Designing a minibinder against ribosomal protein uL18

The target is the bacterial large ribosomal subunit protein uL18.

Target sequence: MGLYKKVNRNEKRLIRHKRIRKKVFGTAERPRLCVYKSLKYIYAQIIDDEKGHTLVAASSLEPEIKSRLTSTKSIEAAQYIGRVIAERAKEKGITKVVFDRGGYPYHGRVKALADAAREAGLEF

Starting binder: DEDDEIHEYIDIIDEQFEELDEDARREVERLAEELMKRVVENADFTLKQALRLLVDYVYEELERQRQ

Structure prediction before any mutation:
Amino acid sequence: MGLYKKVNRNEKRLIRHKRIRKKVFGTAERPRLCVYKSLKYIYAQIIDDEKGHTLVAASSLEPEIKSRLTSTKSIEAAQYIGRVIAERAKEKGITKVVFDRGGYPYHGRVKALADAAREAGLEF
Amino acid sequence: DEDDEIHEYIDIIDEQFEELDEDARREVERLAEELMKRVVENADFTLKQALRLLVDYVYEELERQRQ
Repeated sequence: MGLYKKVNRNEKRLIRHKRIRKKVFGTAERPRLCVYKSLKYIYAQIIDDEKGHTLVAASSLEPEIKSRLTSTKSIEAAQYIGRVIAERAKEKGITKVVFDRGGYPYHGRVKALADAAREAGLEF
Repeated sequence: DEDDEIHEYIDIIDEQFEELDEDARREVERLAEELMKRVVENADFTLKQALRLLVDYVYEELERQRQ
């Protein structure tokens, strides 16, 4: 147990994400919106894969966002992060993205984040 | 690539967080908040870099606790 590291579910997620990355590639014109989850927090980035630059980021770990949420890892948190990342993207002139579900199933928090981002005006 | 490292750092932090004493856990959360603020505010500071610094802190603290 204690020495068994990540040959399990986390390793399978990484393998799935590598497969997705072969089909999902962000450019400056249409960058990649990617989602990451930890046990406590939700993270989102919009990335230019050609340059390896993060253009926009948002997370329920941010103090301003954390203080407005009852939970930093709930469906509600994911919706809020989706709205925030979309708003920040639009401030930088980014309206079109390709969505990368980060090796997670497309439902629950991941879907909630994506739906909120679309409702806030991101196209994908 | 960078996404692989981000996932790895998140997994390390999640896995090791419970091994930290209470003071160290509070400091990890405080540091995480500060680093995430830098990620949002500074175009040249990335999520990967923030998470790596957190991993570095976690490992340093675990080593200190073992002494």

Every structure and outcome here is a computed prediction, with no binding measurement behind it.

What does Asp14Ile do to the starting design? Asp14, in the binder's first helix, rests against target Ser38 and Leu39 and hydrogen bonds to the Leu39 backbone.

Prediction: The modelled interface deteriorates sharply, and the mutant has no reliable placement. Isoleucine cannot make that side-chain hydrogen bond, which probably anchors the helix to this target loop. The starting sequence remains the working design.

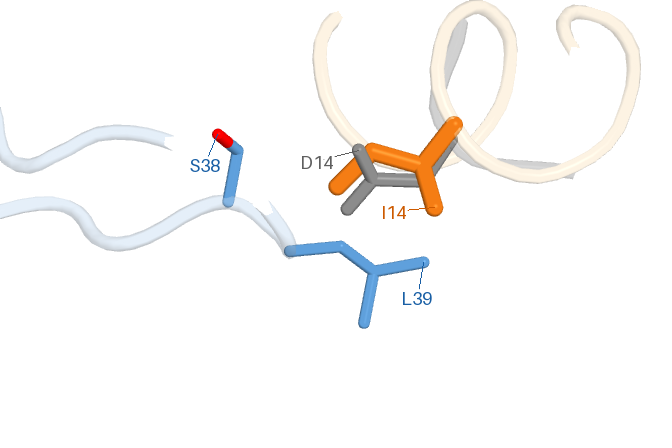
Asp14Ile overlaid on the earlier pose, with the old side chain gray, the new one orange, and target Ser38 and Leu39 blue. Here and below, any dashes link polar atoms that lie close in one sampled model; a bond that most other predictions lack is treated as absent in the text.

How about Glu2Thr/Ile6Leu? In the binder's opening loop, Glu2 grazes target Gly52, while Ile6 in the first helix lies against target Tyr36.

Prediction: The modelled interface deteriorates. Thr2 finds no stable partner. Leu6 still meets Tyr36, but binder His7 loses target Tyr104 and binder Leu47 loses Tyr36. Leucine's different branching may disturb nearby packing, though either mutation could be responsible.

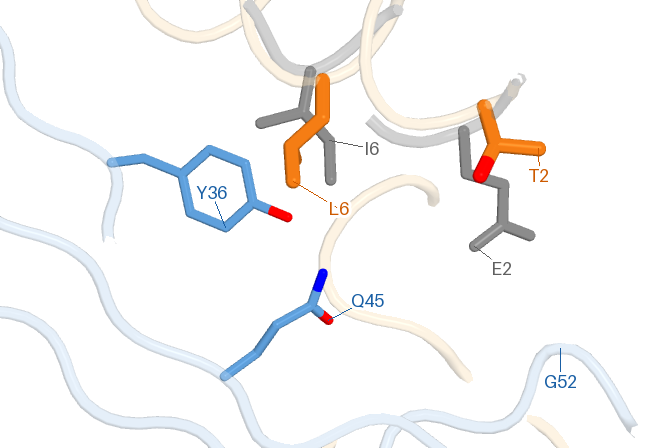
Glu2Thr/Ile6Leu with target Tyr36, Gln45 and Gly52.

What follows from Glu29Met? Glu29, in the binder's second helix, forms a salt bridge with target Lys40.

Prediction: A large deterioration of the modelled interface follows, with no dependable pose. Methionine is long and flexible like glutamate but uncharged, so the missing salt bridge is a likely cause.

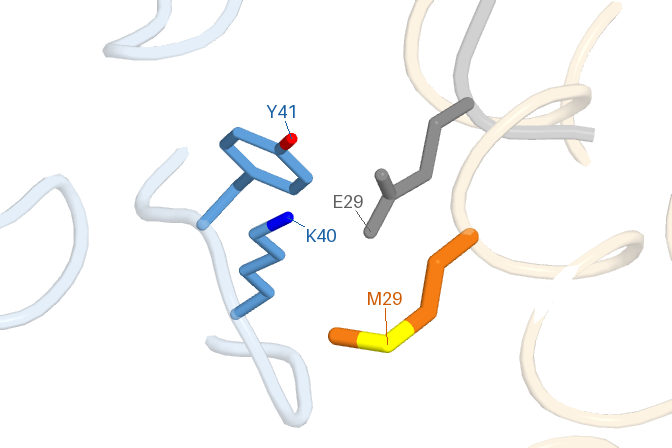
Glu29Met with target Lys40 and Tyr41.

And Glu29Trp, which puts a broad aromatic ring in place of the same partner of target Lys40?

Prediction: Again the modelled interface deteriorates severely, and the binder's position is uncertain. Extra surface seems no substitute for negative charge here.

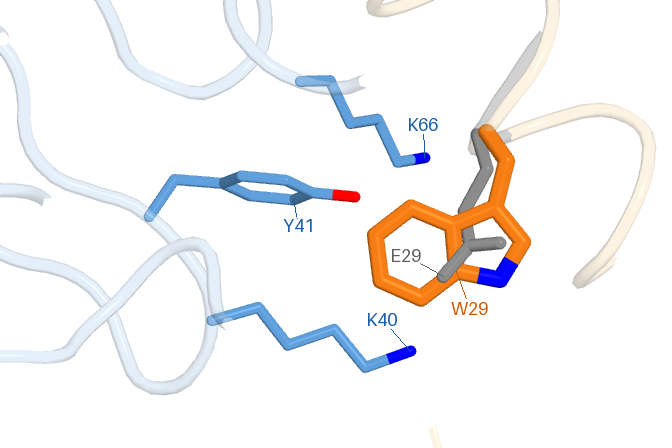
Glu29Trp overlaid on the earlier pose, with target Lys40, Tyr41 and Lys66.

What would you expect of Glu2Val/Glu5Arg? Binder Glu2 only brushes target Gly52, and Glu5, in the first helix, has no lasting contact with the target.

Prediction: The modelled interface improves greatly, and this mutant becomes the working design. Val2 settles against target Ile47 and Gly52, while Arg5 has no consistent partner. Binder Asp3 trades its contacts with target His17 and Arg21 for packing against Tyr36 and Ile47, and binder Ile10 leaves Tyr36. Valine plausibly suits this nonpolar patch better than an acid does, but Arg5 might also help by easing repulsion within the acidic first helix. The credit cannot be divided.

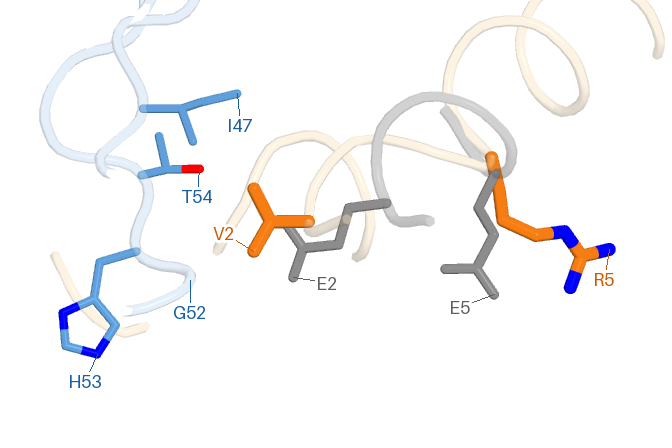
Glu2Val/Glu5Arg with target Ile47, Gly52, His53 and Thr54.

Where does His7Tyr/Leu47Thr take us? Binder His7 sits among target Leu14, His17, Tyr36 and Tyr104, hydrogen bonding to His17 and the Gly102 backbone. Leu47, in the binder's third helix, touches target Tyr36, Tyr43 and Gln45.

Prediction: The modelled interface deteriorates badly, leaving no trustworthy arrangement of the chains. Tyrosine may be too large for the histidine's niche, and threonine too short and polar to cover the target's aromatic rings.

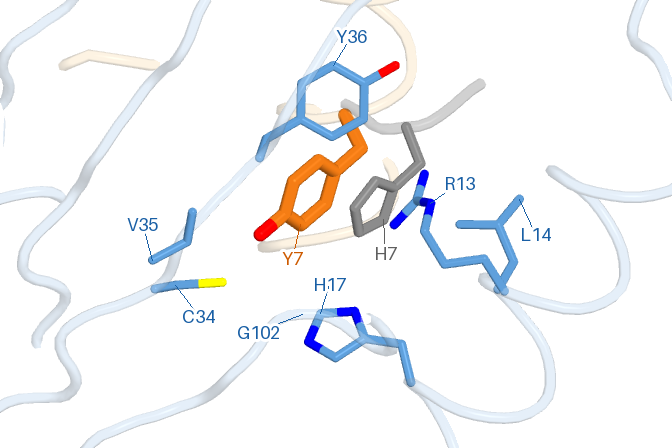
His7Tyr with target Arg13, Leu14, His17, Tyr36 and Gly102.

How does Asp14Asn/Val40Leu fare? Binder Asp14 holds the target loop at Ser38 and Leu39, and Val40, in the second helix, meets target Glu62 and Arg88.

Prediction: There is a steep deterioration in the modelled interface. Asn14 still touches Leu39 but loses Ser38 and the backbone hydrogen bond. Leu40 exchanges Arg88 for target Ala57, and binder Met36 loses Glu62. A neutral amide may hold the backbone less well than a carboxylate, although the bulkier Leu40 could share the blame.

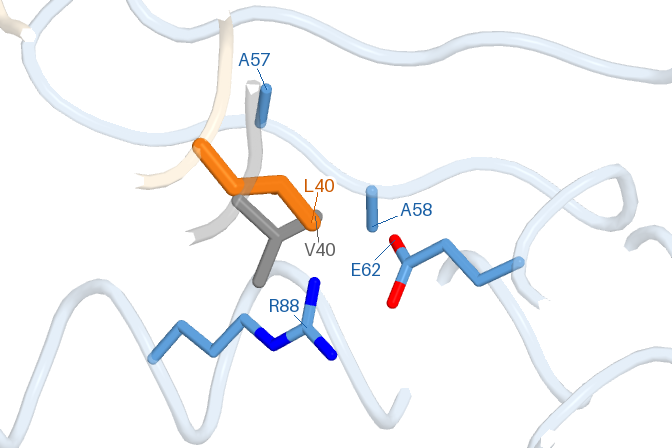
Val40Leu with target Ala57, Ala58, Glu62 and Arg88.

What about Asp14Met alone? A flexible nonpolar chain replaces the binder acid that contacts target Ser38 and bonds to the Leu39 backbone.

Prediction: The modelled interface deteriorates greatly, and no convincing pose emerges. Isoleucine, asparagine and methionine differ in shape and polarity, so their common lack of a carboxylate is the simplest explanation.

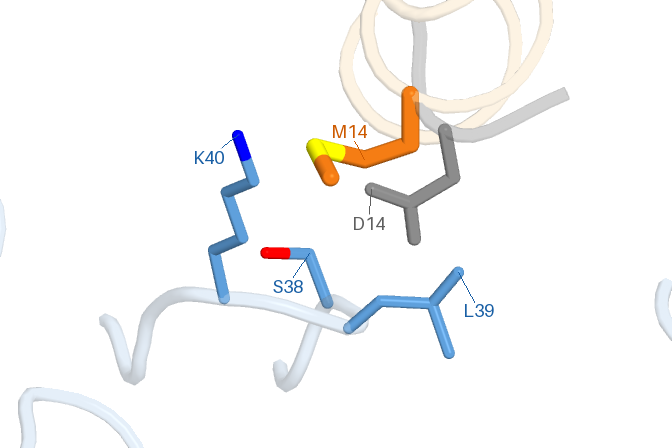
Asp14Met with target Ser38, Leu39 and Lys40.

What happens with Glu15Lys/Glu33Ile? Glu15, in the binder's first helix, leans on target Leu3 and Lys6. Glu33, in the second, touches target Pro63 and forms a salt bridge with Lys66.

Prediction: With this pair the modelled interface deteriorates. Lys15 keeps only Lys6, and Ile33 lies against target Leu61 and Pro63 without the salt bridge. Packing also rearranges around binder Ile10, Met36 and Leu47. Both mutations remove an acid beside a target lysine, which probably costs more than the new packing returns.

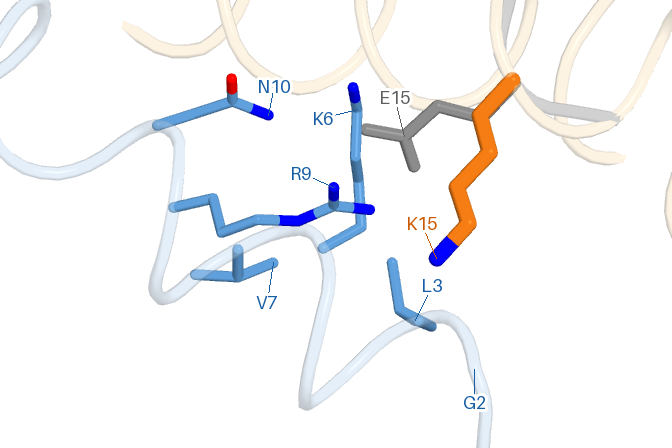
Glu15Lys with target Leu3, Lys6, Val7 and Asn10.

And if the mutation is simply Glu15Ile, replacing that binder glutamate beside target Leu3 and Lys6?

Prediction: The modelled interface deteriorates sharply, and the binder shifts on the target. Ile15 retains Leu3 but loses Lys6. Neither isoleucine nor lysine keeps both neighbors, suggesting that glutamate's reach and negative charge are useful together.

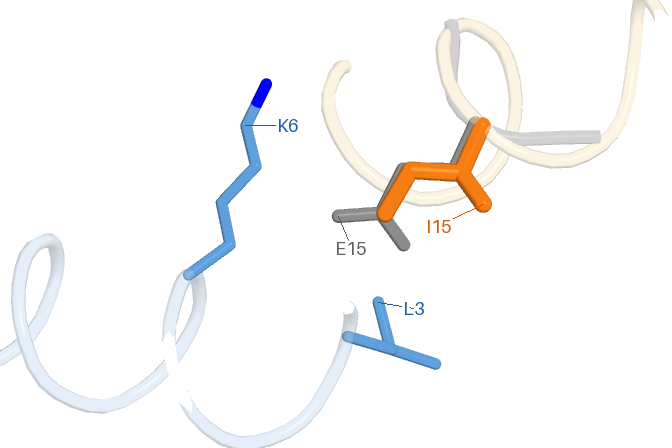
Glu15Ile with target Leu3 and Lys6, the earlier binder overlaid on the new pose.

What comes of His7Asn/Asp11Glu? Binder His7 fills its niche by target His17, Tyr36 and Tyr104. One helical turn along, Asp11 hydrogen bonds to target Asn10 and pairs with Arg13.

Prediction: The modelled interface deteriorates as the pose moves. Asn7 bonds to Arg13 and touches target Leu14 but loses the aromatic contacts, while Glu11 keeps the Asn10 bond without the salt bridge. Binder Val2 leaves its patch, though Asp3 and Asp4 gain salt bridges to target Arg21 and Lys18. These gains apparently cannot repay the lost fit.

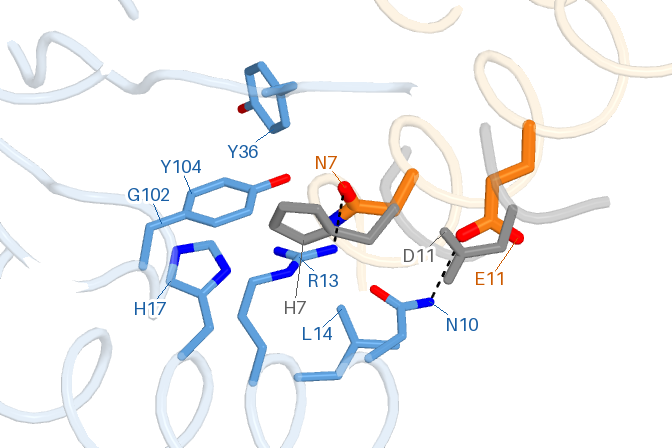
His7Asn/Asp11Glu with target Asn10, Arg13, Leu14, His17, Tyr36 and Tyr104.

What does Glu29Gln do? It keeps the shape of the binder residue paired with target Lys40 and makes it neutral.

Prediction: The deterioration of the modelled interface is large. The binder moves, Gln29 touches target Pro63 instead, and binder Ile10 picks up target Lys37. Since glutamine is so close to glutamate in size, this is the clearest sign that position 29 needs its charge.

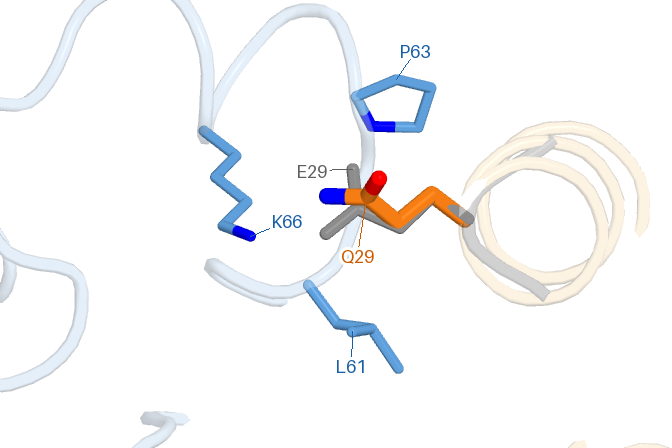
Glu29Gln with target Leu61, Pro63 and Lys66, the earlier binder overlaid on the new pose.

How would you judge Asp1Asn/Ile6Ala? Binder Asp1 forms a salt bridge with target Arg21 while lying near the like-charged Asp49, and binder Ile6 covers target Tyr36.

Prediction: The modelled interface deteriorates severely, and the mutant cannot be placed with confidence. Any relief from repulsion is perhaps outweighed by giving up the salt bridge, by shrinking the side chain over Tyr36, or by both.

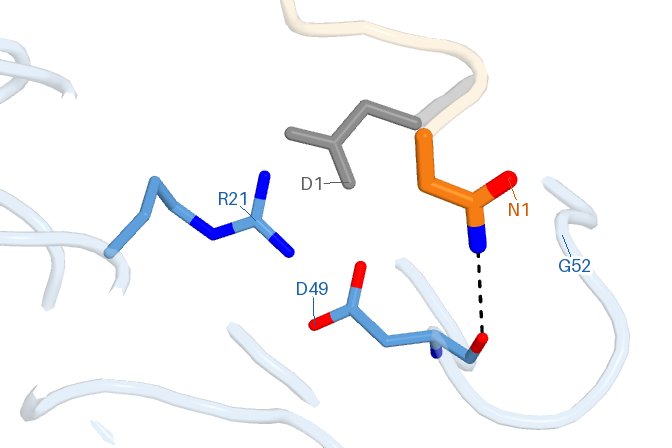
Asp1Asn with target Arg21, Asp49 and Gly52.

What of His7Ile by itself? The binder histidine contacts target Leu14, His17, Tyr36 and Tyr104, with hydrogen bonds to His17 and the Gly102 backbone.

Prediction: Here the modelled interface deteriorates greatly. Ile7 fits against target Arg13, Leu14, His17 and Tyr36, but the hydrogen bonds and the Tyr104 contact disappear. Binder Val2 and Asp3 also lose target Ile47. The niche seems to need a compact ring that can hydrogen bond, which neither tyrosine, asparagine nor isoleucine reproduces.

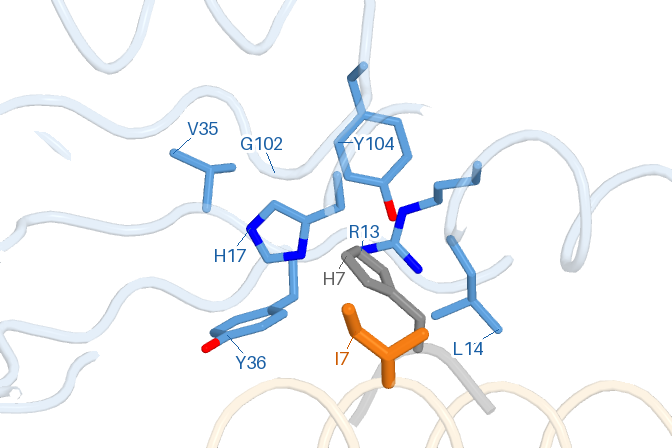
His7Ile with target Arg13, Leu14, His17, Tyr36, Gly102 and Tyr104.

Which way does Ala32Gly go? The methyl group of Ala32, in the binder's second helix, rests on target Leu61.

Prediction: The modelled interface improves, and Gly32 joins Val2 and Arg5 in the working design. Glycine only skims Leu61, and binder Met36 loses target Ala58. However, binder Glu29 gains a hydrogen bond to target Tyr41 and a salt bridge to Lys66, and binder Ile10 reaches target Lys37. Glycine usually destabilizes a helix, but removing the methyl may let this one settle where Glu29 has more partners.

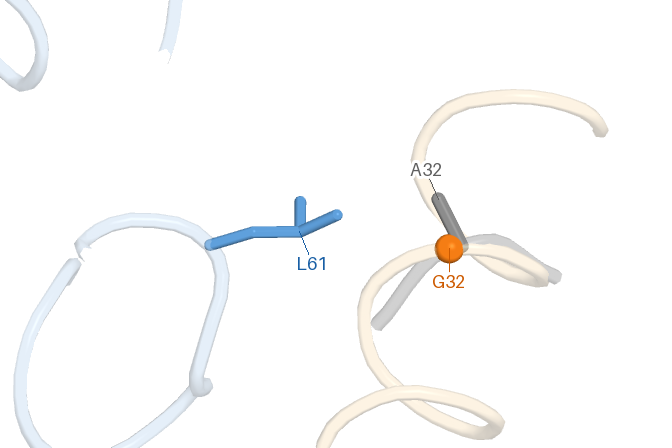
Ala32Gly with target Leu61.

What is the effect of Asp3Thr/Val40Ile? Binder Asp3 pairs with target Arg32, hydrogen bonds to Tyr36 and touches Ile47, with the like-charged Asp100 nearby. Binder Val40 meets target Glu62 and Arg88.

Prediction: The modelled interface deteriorates steeply. Thr3 makes only a hydrogen bond to Arg32, while Ile40 keeps valine's partners. Binder Asp1 gains a salt bridge to Arg32, but binder Glu29 loses target Lys66 and binder Glu15 loses target Leu3. The loss of Asp3's network is the likelier cause, though neither mutation is tested alone.

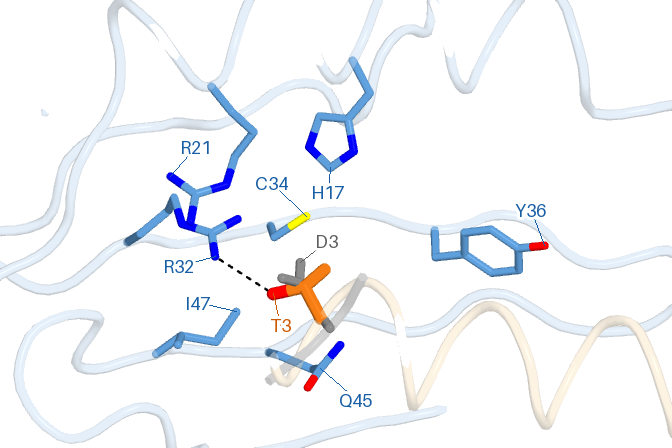
Asp3Thr with target His17, Arg21, Arg32, Tyr36 and Ile47.

The best design overall carries Glu2Val/Glu5Arg/Ala32Gly, and its modelled interface is confidently placed and greatly improved over the start.

Final binder: DVDDRIHEYIDIIDEQFEELDEDARREVERLGEELMKRVVENADFTLKQALRLLVDYVYEELERQRQ

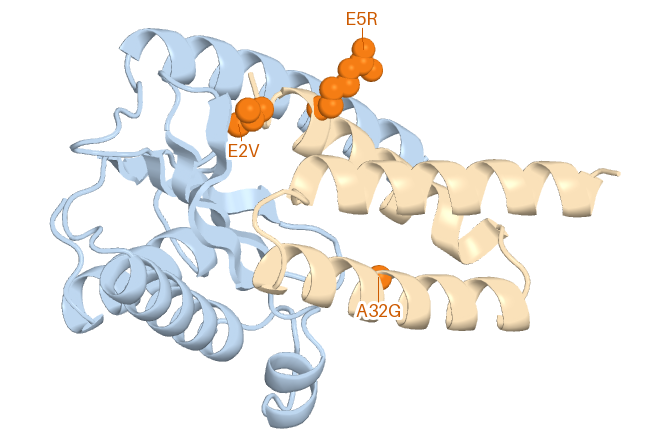
The final complex, with the target pale blue, the binder pale orange and the Glu2Val/Glu5Arg/Ala32Gly positions as orange spheres.

So what does this target want from a binder? The predictions favor well-placed acids. The strongest cases are binder Asp14, at the backbone of target Leu39, and binder Glu29, beside target Lys40, Tyr41 and Lys66, with single-mutation support also for Glu15 near target Leu3. Paired mutations suggest, less firmly, keeping binder Asp1, Asp3, Asp11 and Glu33 opposite target Arg21, Arg32, Arg13 and Lys66, respectively.

They also favor histidine at binder position 7, where it both packs and hydrogen bonds, and glycine at 32, facing target Leu61. Nonpolar contact comes from binder Val2 on target Ile47, binder Ile6 and Leu47 around target Tyr36, and binder Val40 by target Glu62 and Arg88, though each is tested only alongside another mutation. What the predictions discourage is neutralizing or reversing the anchoring acids, trading hydrogen bonds for hydrophobic bulk, and assuming that a similar side chain will do the same job.